Designing a two-helix minibinder against a phosphopantetheinyl transferase domain protein

The target is a 4'-phosphopantetheinyl transferase domain-containing protein from the Colletotrichum acutatum species complex.

Target sequence: MLPPKRFPFPLQLGTDLCQISRIYRILASDKESRFLRRILTKDERLAIPADLKSADASATPSEYSKDDDFQTLKKRNPLLWKNASFLAGRFAAKEATFKAHPTRNLTWHDITIVRKRFEQLKNIGELNEAKEPKKLEAKETEPPSANGSGPPVAIVRSIHEGTPGQEVLLSISHDGDYATAVCLAFEAQSDG

Starting binder sequence: GLEELERILAYYRRRKSKAVDVLDKLSDKKDAAIDALEAVGDNGSPAAKAIRRKKRKLRRKIRKQRKVVRTLARKVEKVERLIEQQ

In silico complex, binder last:
């Protein structure tokens, strides 16, 4: 059998699936803050909408049984479920991004998930006509909808300190007890 | 005007960032207490009881600090909306 030809584009795919109820239980536990700080950068934590933060996420963990199905968990604390769904999407997105960069030792904080907004770029250009330095700070925050499929992108930290991060493509979706993400990244490019 | 709204936004963003730093320090202390409780292991020992009491106090402080952060986040969001209306 002849060896197959290489895929003819310099692209890498990654995908991941994250159970929302698993994240929900972590957020209800004593380990909630450790989890958030491990997965999200400070900037990402600052960007979380006020409505998604729950003061009761640190309530008594014994109120949440491991045997409860996700619909029971969702009904018991819908705000915590919404927060868990959002974070499961971010978790899956970063995992998909790790898988799309198999030759790199990325950490959770090497990846920042932001939302890209063409309307803002278009409006700025039409109003000013000035060339603006591009800055990926679409930290305007609409919480994820029930579908959770917004226009997010990942910014991957450059190998070279002081250089801009690399935008990679993401798609995030939520259904039932799961969040999933797909990342499409450029293969192994070191200089610009 | 817009310049004053942008100054107010920067002020609340700085305060939110500092409030998150305080929350992170409290969280570090709670994480250390969780690790210490796991190392002791026994629910009935006096050492475990003392650690559980410390953890409960930290959880209460964290809850209060989260309310501070949430209030600042709402102020940031309000000013951001006002700037969009300009």
């Amino acid at each position: 059998m002849l060896p197959p030809k290489r895929f003819p584009f310099p692209l890498q795919l990654g995908t991941d699936l994250c159970q929302i109820s698993r994240i929900y239980r972590i957020l209800a536990s004593d380990k909630e803050s450790r989890f958030l700080r491990r997965i999200l950068t400070k900037d990402e934590r600052l960007a979380i909408p006020a409505d998604l933060k729950s003061a009761d996420a640190s309530a008594t963990p014994s109120e949440y049984s491991k045997d409860d199905d996700f619909q029971t968990l969702k009904k018991r604390n819908p705000l915590l479920w919404k927060n868990a769904s959002f974070l499961a999407g971010r978790f899956a997105a970063k995992e998909a991004t790790f898988k799309a960069h198999p030759t790199r030792n990325l950490t959770w904080h090497d990846i920042t998930i932001v939302r890209k907004r063409f309307e803002q770029l278009k409006n700025i250009g039409e109003l000013n006509e000035a060339k603006e330095p591009k800055k990926l700070e679409a930290k305007e925050t609409e919480p994820p909808s029930a579908n959770g499929s917004g226009p997010p992108v990942a910014i991957v930290r450059s190998i070279h300190e002081g250089t801009p991060g690399q935008e990679v493509l993401l798609s995030i979706s939520h259904d039932g007890d799961y969040a999933t993400a797909v990342c499409l990244a450029f293969e192994a490019q070191s200089d610009g | 005007g817009l310049e004053e709204l942008e100054r107010i936004l920067a002020y609340y963003r700085r305060r939110k960032s500092k409030a998150v730093d305080v929350l992170d320090k409290l969280s570090d202390k709670k994480d250390a207490a969780i690790d210490a409780l796991e190392a002791v292991g026994d629910n009935g020992s006096p050492a475990a009881k003392a650690i559980r009491r410390k953890k409960r106090k930290l959880r209460r402080k964290i809850r209060k600090q989260r309310k501070v952060v949430r209030t600042l986040a709402r102020k940031v969001e309000k000013v951001e909306r006002l700037i969009e209306q300009q």

The structures and binding outcomes described here are all computed, not measured, so whether any of these designs really binds is unknown.

The first mutant carries E77A, in the binder's second helix, and is compared with the starting design, which is the first incumbent. It is expected to be a weaker binder. In the incumbent, the side chain of Glu77 hydrogen-bonds to the backbone of the target's Ala50. Alanine has no polar group with which to replace that bond, and the prediction no longer settles on a reliable pose. Loss of the hydrogen bond is the likely reason. The starting design remains the incumbent.

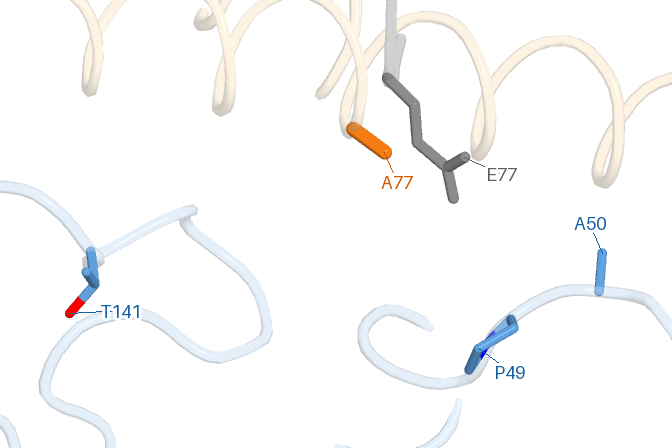
Close-up of E77A, with the old side chain in gray, the new one in orange and the target's Pro49, Ala50 and Thr141 in blue. Only one of the repeated predictions is pictured each time, with dashes for its possible hydrogen bonds; the text follows the consensus of the predictions, so the two can differ.

The next mutation is R70D, also in the binder's second helix and again made in the starting design. The predicted effect is neutral. Arg70 only grazes the target's Ala50, Lys53 and Ser54, so there is little to lose. Asp70 rests against Lys53 in a somewhat shifted pose, but no salt bridge forms between the two, which may be why the opposite charge brings no benefit. The incumbent is unchanged.

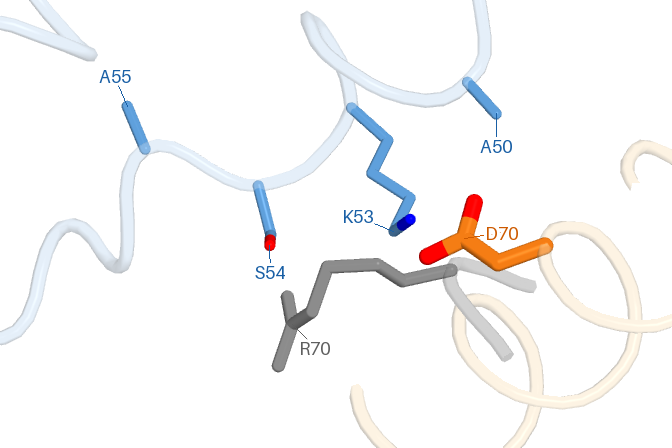
Close-up of R70D, with the target's Ala50, Lys53, Ser54 and Ala55.

D21A moves to the binder's first helix. This mutant is predicted to weaken binding by a large margin. Asp21 forms a salt bridge with the target's Lys42, and alanine, being uncharged, cannot. The modelled complex loses its dependable pose as well. The simplest inference is that Lys42 needs an acidic partner here. The starting design stays in place.

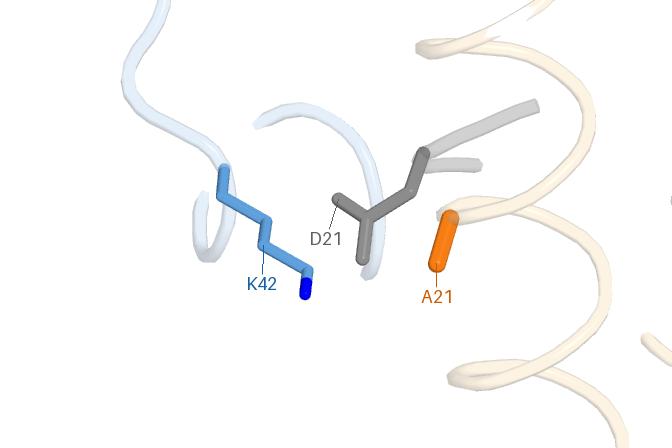
Close-up of D21A, with the target's Lys42.

E77P returns to the position of the first mutant, this time with proline. It is a far poorer predicted binder than the incumbent. Like alanine, proline cannot supply the side-chain hydrogen bond to the backbone of the target's Ala50, and again no trustworthy pose emerges. Proline also tends to disrupt helices, which may explain why the predicted loss is larger than with alanine. The starting design is still the incumbent.

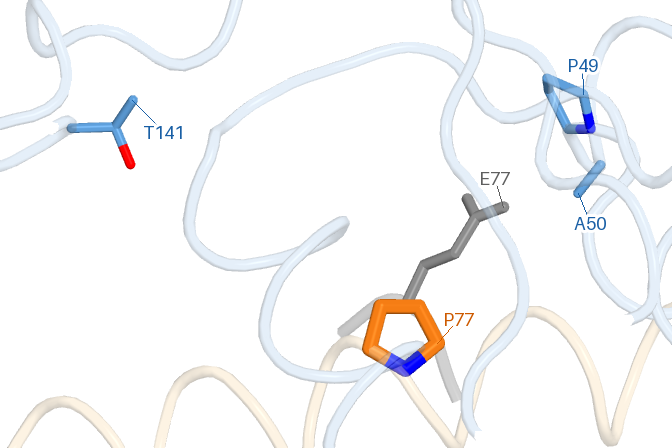
Close-up of E77P, with the target's Pro49, Ala50 and Thr141.

R66K exchanges one basic residue for another in the binder's second helix. It is expected to be a far stronger binder than the starting design. The direct contact hardly explains this: Arg66 forms a salt bridge with the target's Glu32, and so does Lys66. Small changes appear elsewhere, with the binder's Ser17 now touching Leu46 of the target, Ala73 touching Lys53, and Glu77 resting against Ala50 while keeping its hydrogen bond. These may contribute, but the contacts do not account for the size of the effect. The mutant with Lys66 becomes the incumbent.

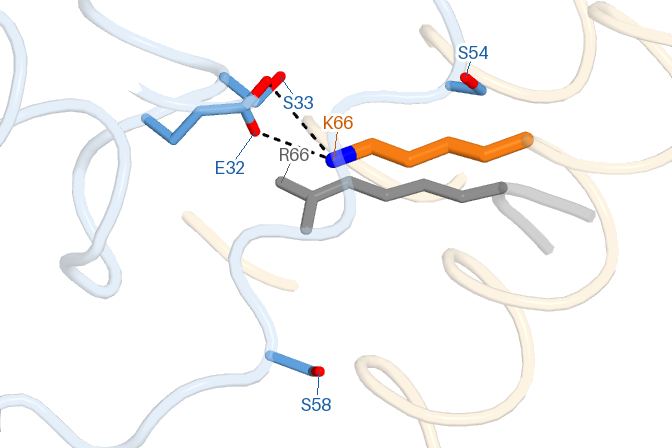
Close-up of R66K, with the target's Glu32, Ser33, Ser54 and Ser58.

K16E is added to that incumbent and reverses a charge in the binder's first helix. The mutant is predicted to strengthen binding. Lys16 lies against the target's Leu46 and hydrogen-bonds to its backbone, but in the starting design it also sits close to Lys53, a residue of like charge. Glu16 gives up the hydrogen bond, keeps the contact with Leu46 and gains a salt bridge with Lys53. Replacing a repulsion with an attraction is the probable reason, although the pose also shifts and the contacts of the neighboring Ser17 are rearranged. The incumbent now carries Glu16 and Lys66.

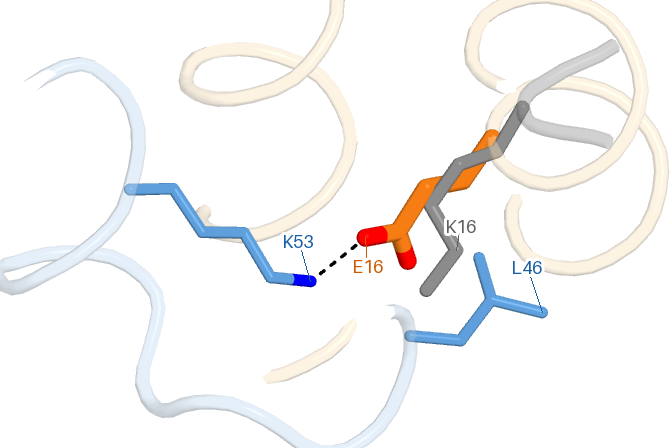
Close-up of K16E, with the target's Leu46 and Lys53.

D28E lengthens an acidic side chain in the binder's first helix by one carbon. Predicted binding is essentially unchanged. Asp28 makes a salt bridge with the target's Arg37, whereas Glu28 only brushes against that arginine in a slightly altered pose. The negative charge is still nearby, which may soften the loss of the direct pairing. The incumbent stands.

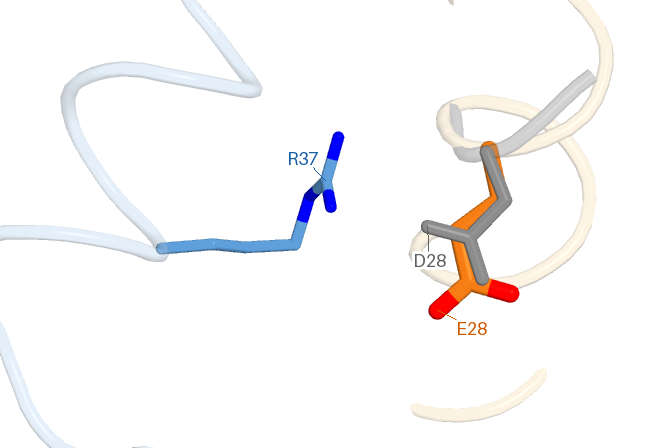
Close-up of D28E, with the target's Arg37.

D35Q, further along the same helix, replaces an acid with a neutral amide of larger size. This mutant is expected to bind about as well as the incumbent. The salt bridge from Asp35 to the target's Arg34 disappears, and Gln35 finds no lasting contact of its own. Two nearby hydrogen bonds also go as the pose shifts: one from the side chain of the binder's Lys30 to the backbone of the target's Asp30, and one from the backbone of the binder's Asp31 to the target's Arg34. Losses like these would ordinarily be expected to cost something, so the contacts do not explain the neutral prediction. No change is carried forward.

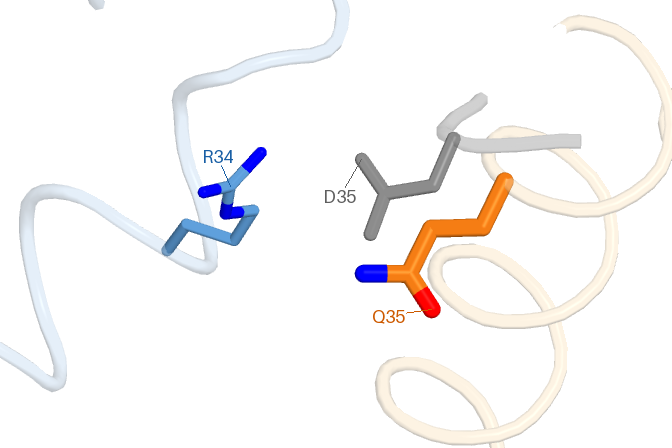
Close-up of D35Q, with the target's Arg34.

R59Q neutralizes a basic residue in the binder's second helix. Once more the predicted effect is neutral. Arg59 forms a salt bridge with the target's Asp30, and Gln59 makes no stable contact. In the shifted pose, the binder's Arg70 gains a hydrogen bond to the target's Ser54, which may offset part of the loss. The incumbent keeps Arg59.

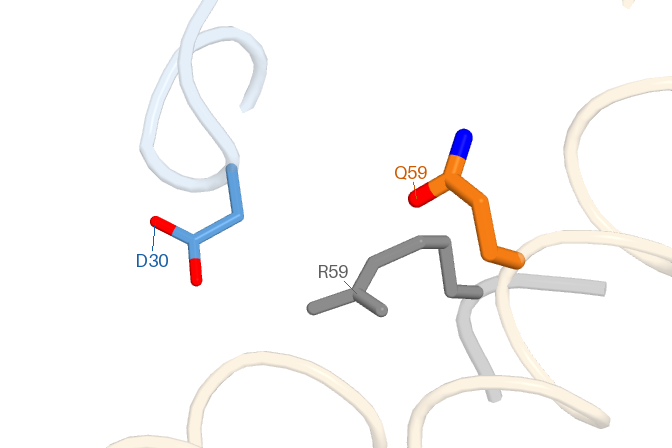
Close-up of R59Q, with the target's Asp30.

E38D shortens an acidic side chain near the end of the first helix. It is level with the incumbent in predicted binding. Glu38 pairs with the target's Lys31, while Asp38, with the same charge but less reach, does not hold that contact. Elsewhere, the binder's Lys66 comes to rest against the target's Ala55 as the pose moves. The salt bridge to Lys31 therefore seems to add little to the prediction. The incumbent is retained.

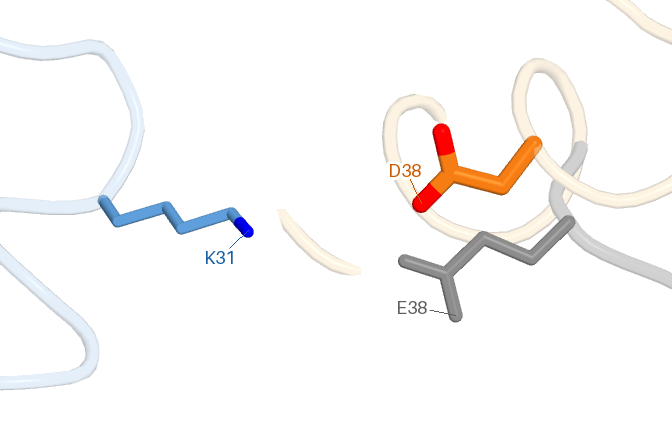
Close-up of E38D, with the target's Lys31.

D24A removes an acid from the middle of the first helix's contact surface. The mutant is a poorer predicted binder than the incumbent. Asp24 touches the target's Arg37 and forms a salt bridge with Arg45. Ala24 merely grazes Arg37, and the bridge is gone. A hydrogen bond from the backbone of the binder's Ser17 to the target's Lys42 is lost too, along with a shift in pose. Loss of the negative charge facing Arg45 is the likeliest cause. Asp24 is kept.

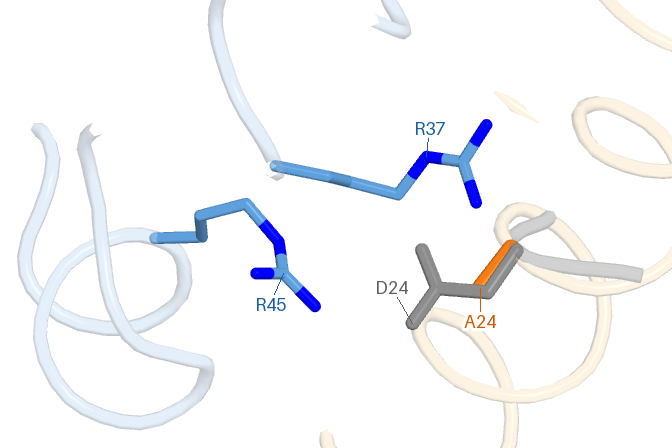
Close-up of D24A, with the target's Arg37 and Arg45.

R63Q changes another arginine of the second helix to glutamine. Binding is predicted to stay about the same. Arg63 makes only slight contact with the target's Asp56 and Ser58, and Gln63 makes none that lasts. With so little at stake, a neutral outcome is unsurprising, even though the pose shifts and the binder's Arg70 gains a hydrogen bond to the target's Ser54. The incumbent is unaltered.

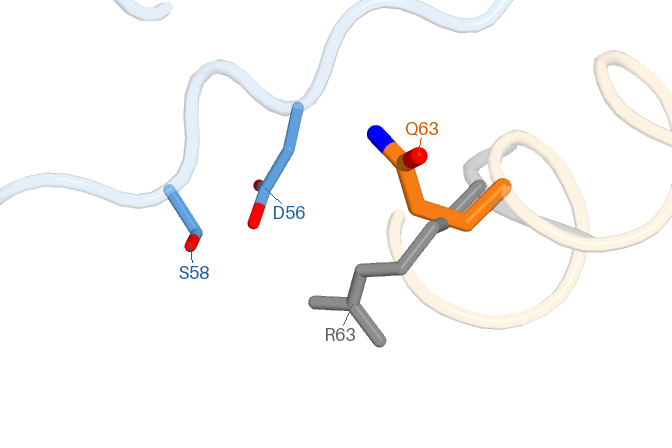
Close-up of R63Q, with the target's Asp56 and Ser58.

R70Y revisits the position where aspartate was tried in the starting design, now alongside Glu16 and Lys66. The mutant is expected to be a stronger binder than the incumbent. Arg70 lies against the target's Ser54 alone, whereas Tyr70 covers Ala50, Lys53 and Ser54. A broad aromatic ring probably makes better use of this surface than a flexible charged chain, though the pose shifts as well. The incumbent now carries Glu16, Lys66 and Tyr70.

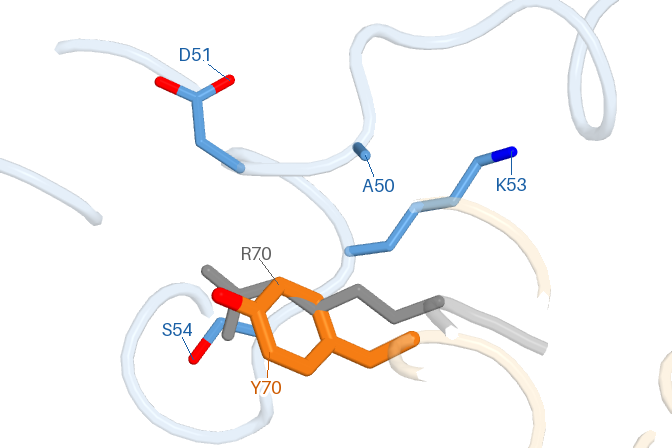
Close-up of R70Y, with the target's Ala50, Asp51, Lys53 and Ser54.

V20T puts a polar side chain of similar size into the first helix. It makes no real difference to predicted binding. Val20 touches both Lys42 and Leu46 of the target, and Thr20 keeps only the contact with Leu46. The close match in size may be why the substitution is tolerated. Valine remains in the incumbent.

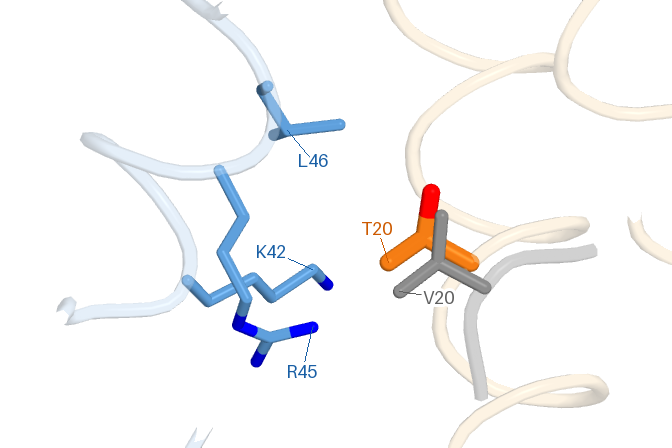
Close-up of V20T, with the target's Lys42, Arg45 and Leu46.

A73Q introduces a much larger, polar side chain into the second helix. The mutant is predicted to weaken binding severely. Ala73 sits directly against the target's Ala50 and Lys53, and with glutamine there the modelled complex has no dependable pose. Crowding at this close contact is a reasonable inference. Ala73 stays.

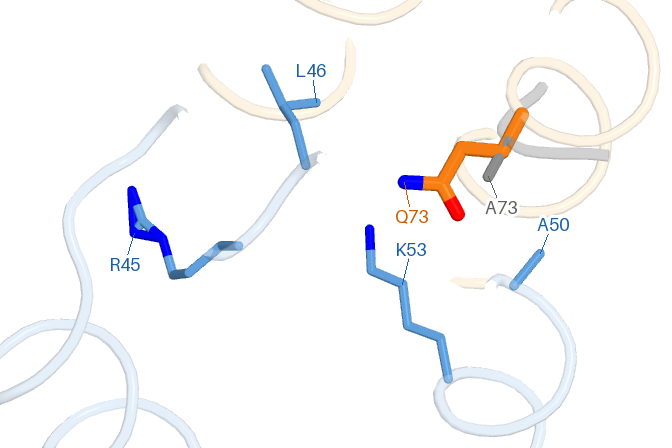
Close-up of A73Q, with the target's Arg45, Leu46, Ala50 and Lys53.

E77I tests a greasy, branched side chain at position 77. It is expected to be a weaker binder than the incumbent. Glu77 both hydrogen-bonds to the backbone of the target's Ala50 and lies against that residue. Ile77 cannot form the bond and scarcely meets Ala50, so its hydrophobic character does not appear to compensate. The incumbent retains Glu77.

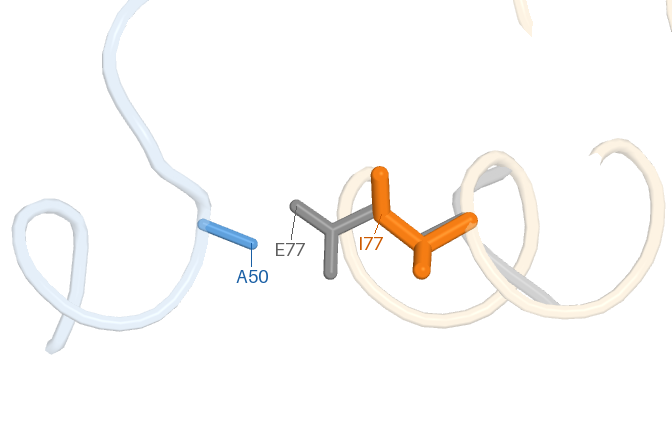
Close-up of E77I, with the old binder laid onto the new pose and the target's Ala50 shown.

Y70F removes only the hydroxyl group from Tyr70. The predicted effect is negligible. Phe70 touches the same three target residues, Ala50, Lys53 and Ser54, as Tyr70 does. The ring therefore seems to matter here more than the hydroxyl. Tyrosine is kept.

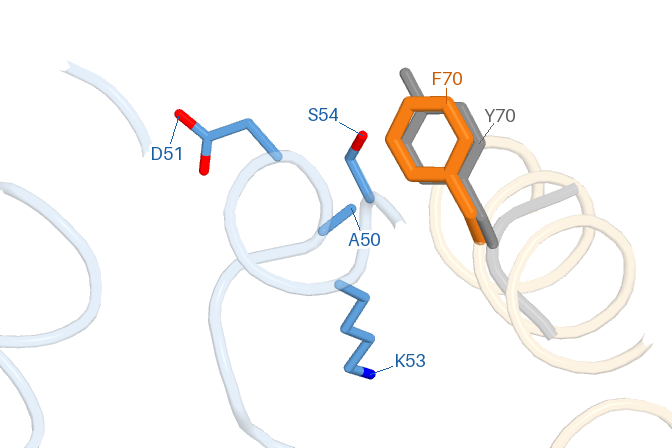
Close-up of Y70F, with the target's Ala50, Asp51, Lys53 and Ser54.

The overall best design is thus the starting binder with R66K, K16E and R70Y, and it is predicted to bind far more strongly than the starting design.

Final binder sequence: GLEELERILAYYRRRESKAVDVLDKLSDKKDAAIDALEAVGDNGSPAAKAIRRKKRKLRRKIRKQKKVVYTLARKVEKVERLIEQQ

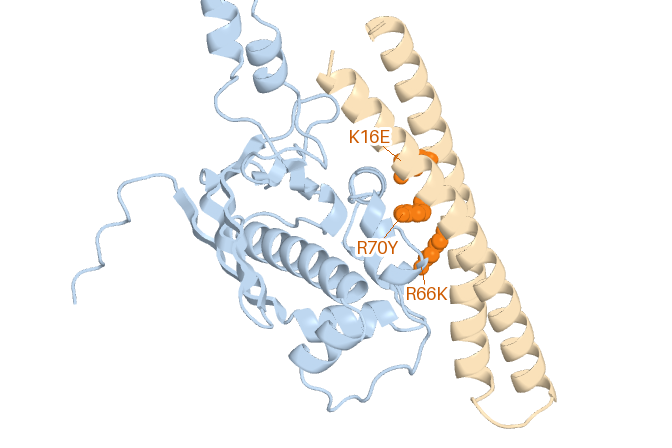
The whole final complex, with the target in pale blue, the binder in pale orange and the side chains that differ from the start as orange spheres.

What the predictions favor is a binder whose charges complement the target's. The first helix faces a basic stretch of the target, and acids suit it. Asp21, opposite Lys42, and Asp24, opposite Arg45, should be kept, since alanine is predicted to weaken binding at either position. Position 16 favors glutamate over lysine, plausibly because Lys53 is close by. Position 20 accepts valine or threonine. Positions 28, 35 and 38 appear more forgiving, at least of the single changes tried, even when a salt bridge is lost.

On the second helix, position 66 favors lysine over arginine opposite Glu32, for reasons the contacts leave open. Position 70 wants an aromatic ring over Ala50, Lys53 and Ser54; tyrosine and phenylalanine look equivalent, while aspartate brought no predicted gain in the starting design. Position 73 should stay small, although glutamine is the only alternative tested. Position 77 needs glutamate to hydrogen-bond to the backbone of Ala50, as alanine, isoleucine and especially proline are all predicted to be worse. Arg59 and Arg63 can each become glutamine with little predicted cost.

The main things to avoid are removing the acids that face Lys42 and Arg45, placing a bulky side chain at position 73, and losing the hydrogen bond at position 77. A visible contact is not always an important one, because several salt bridges disappear here without a predicted penalty.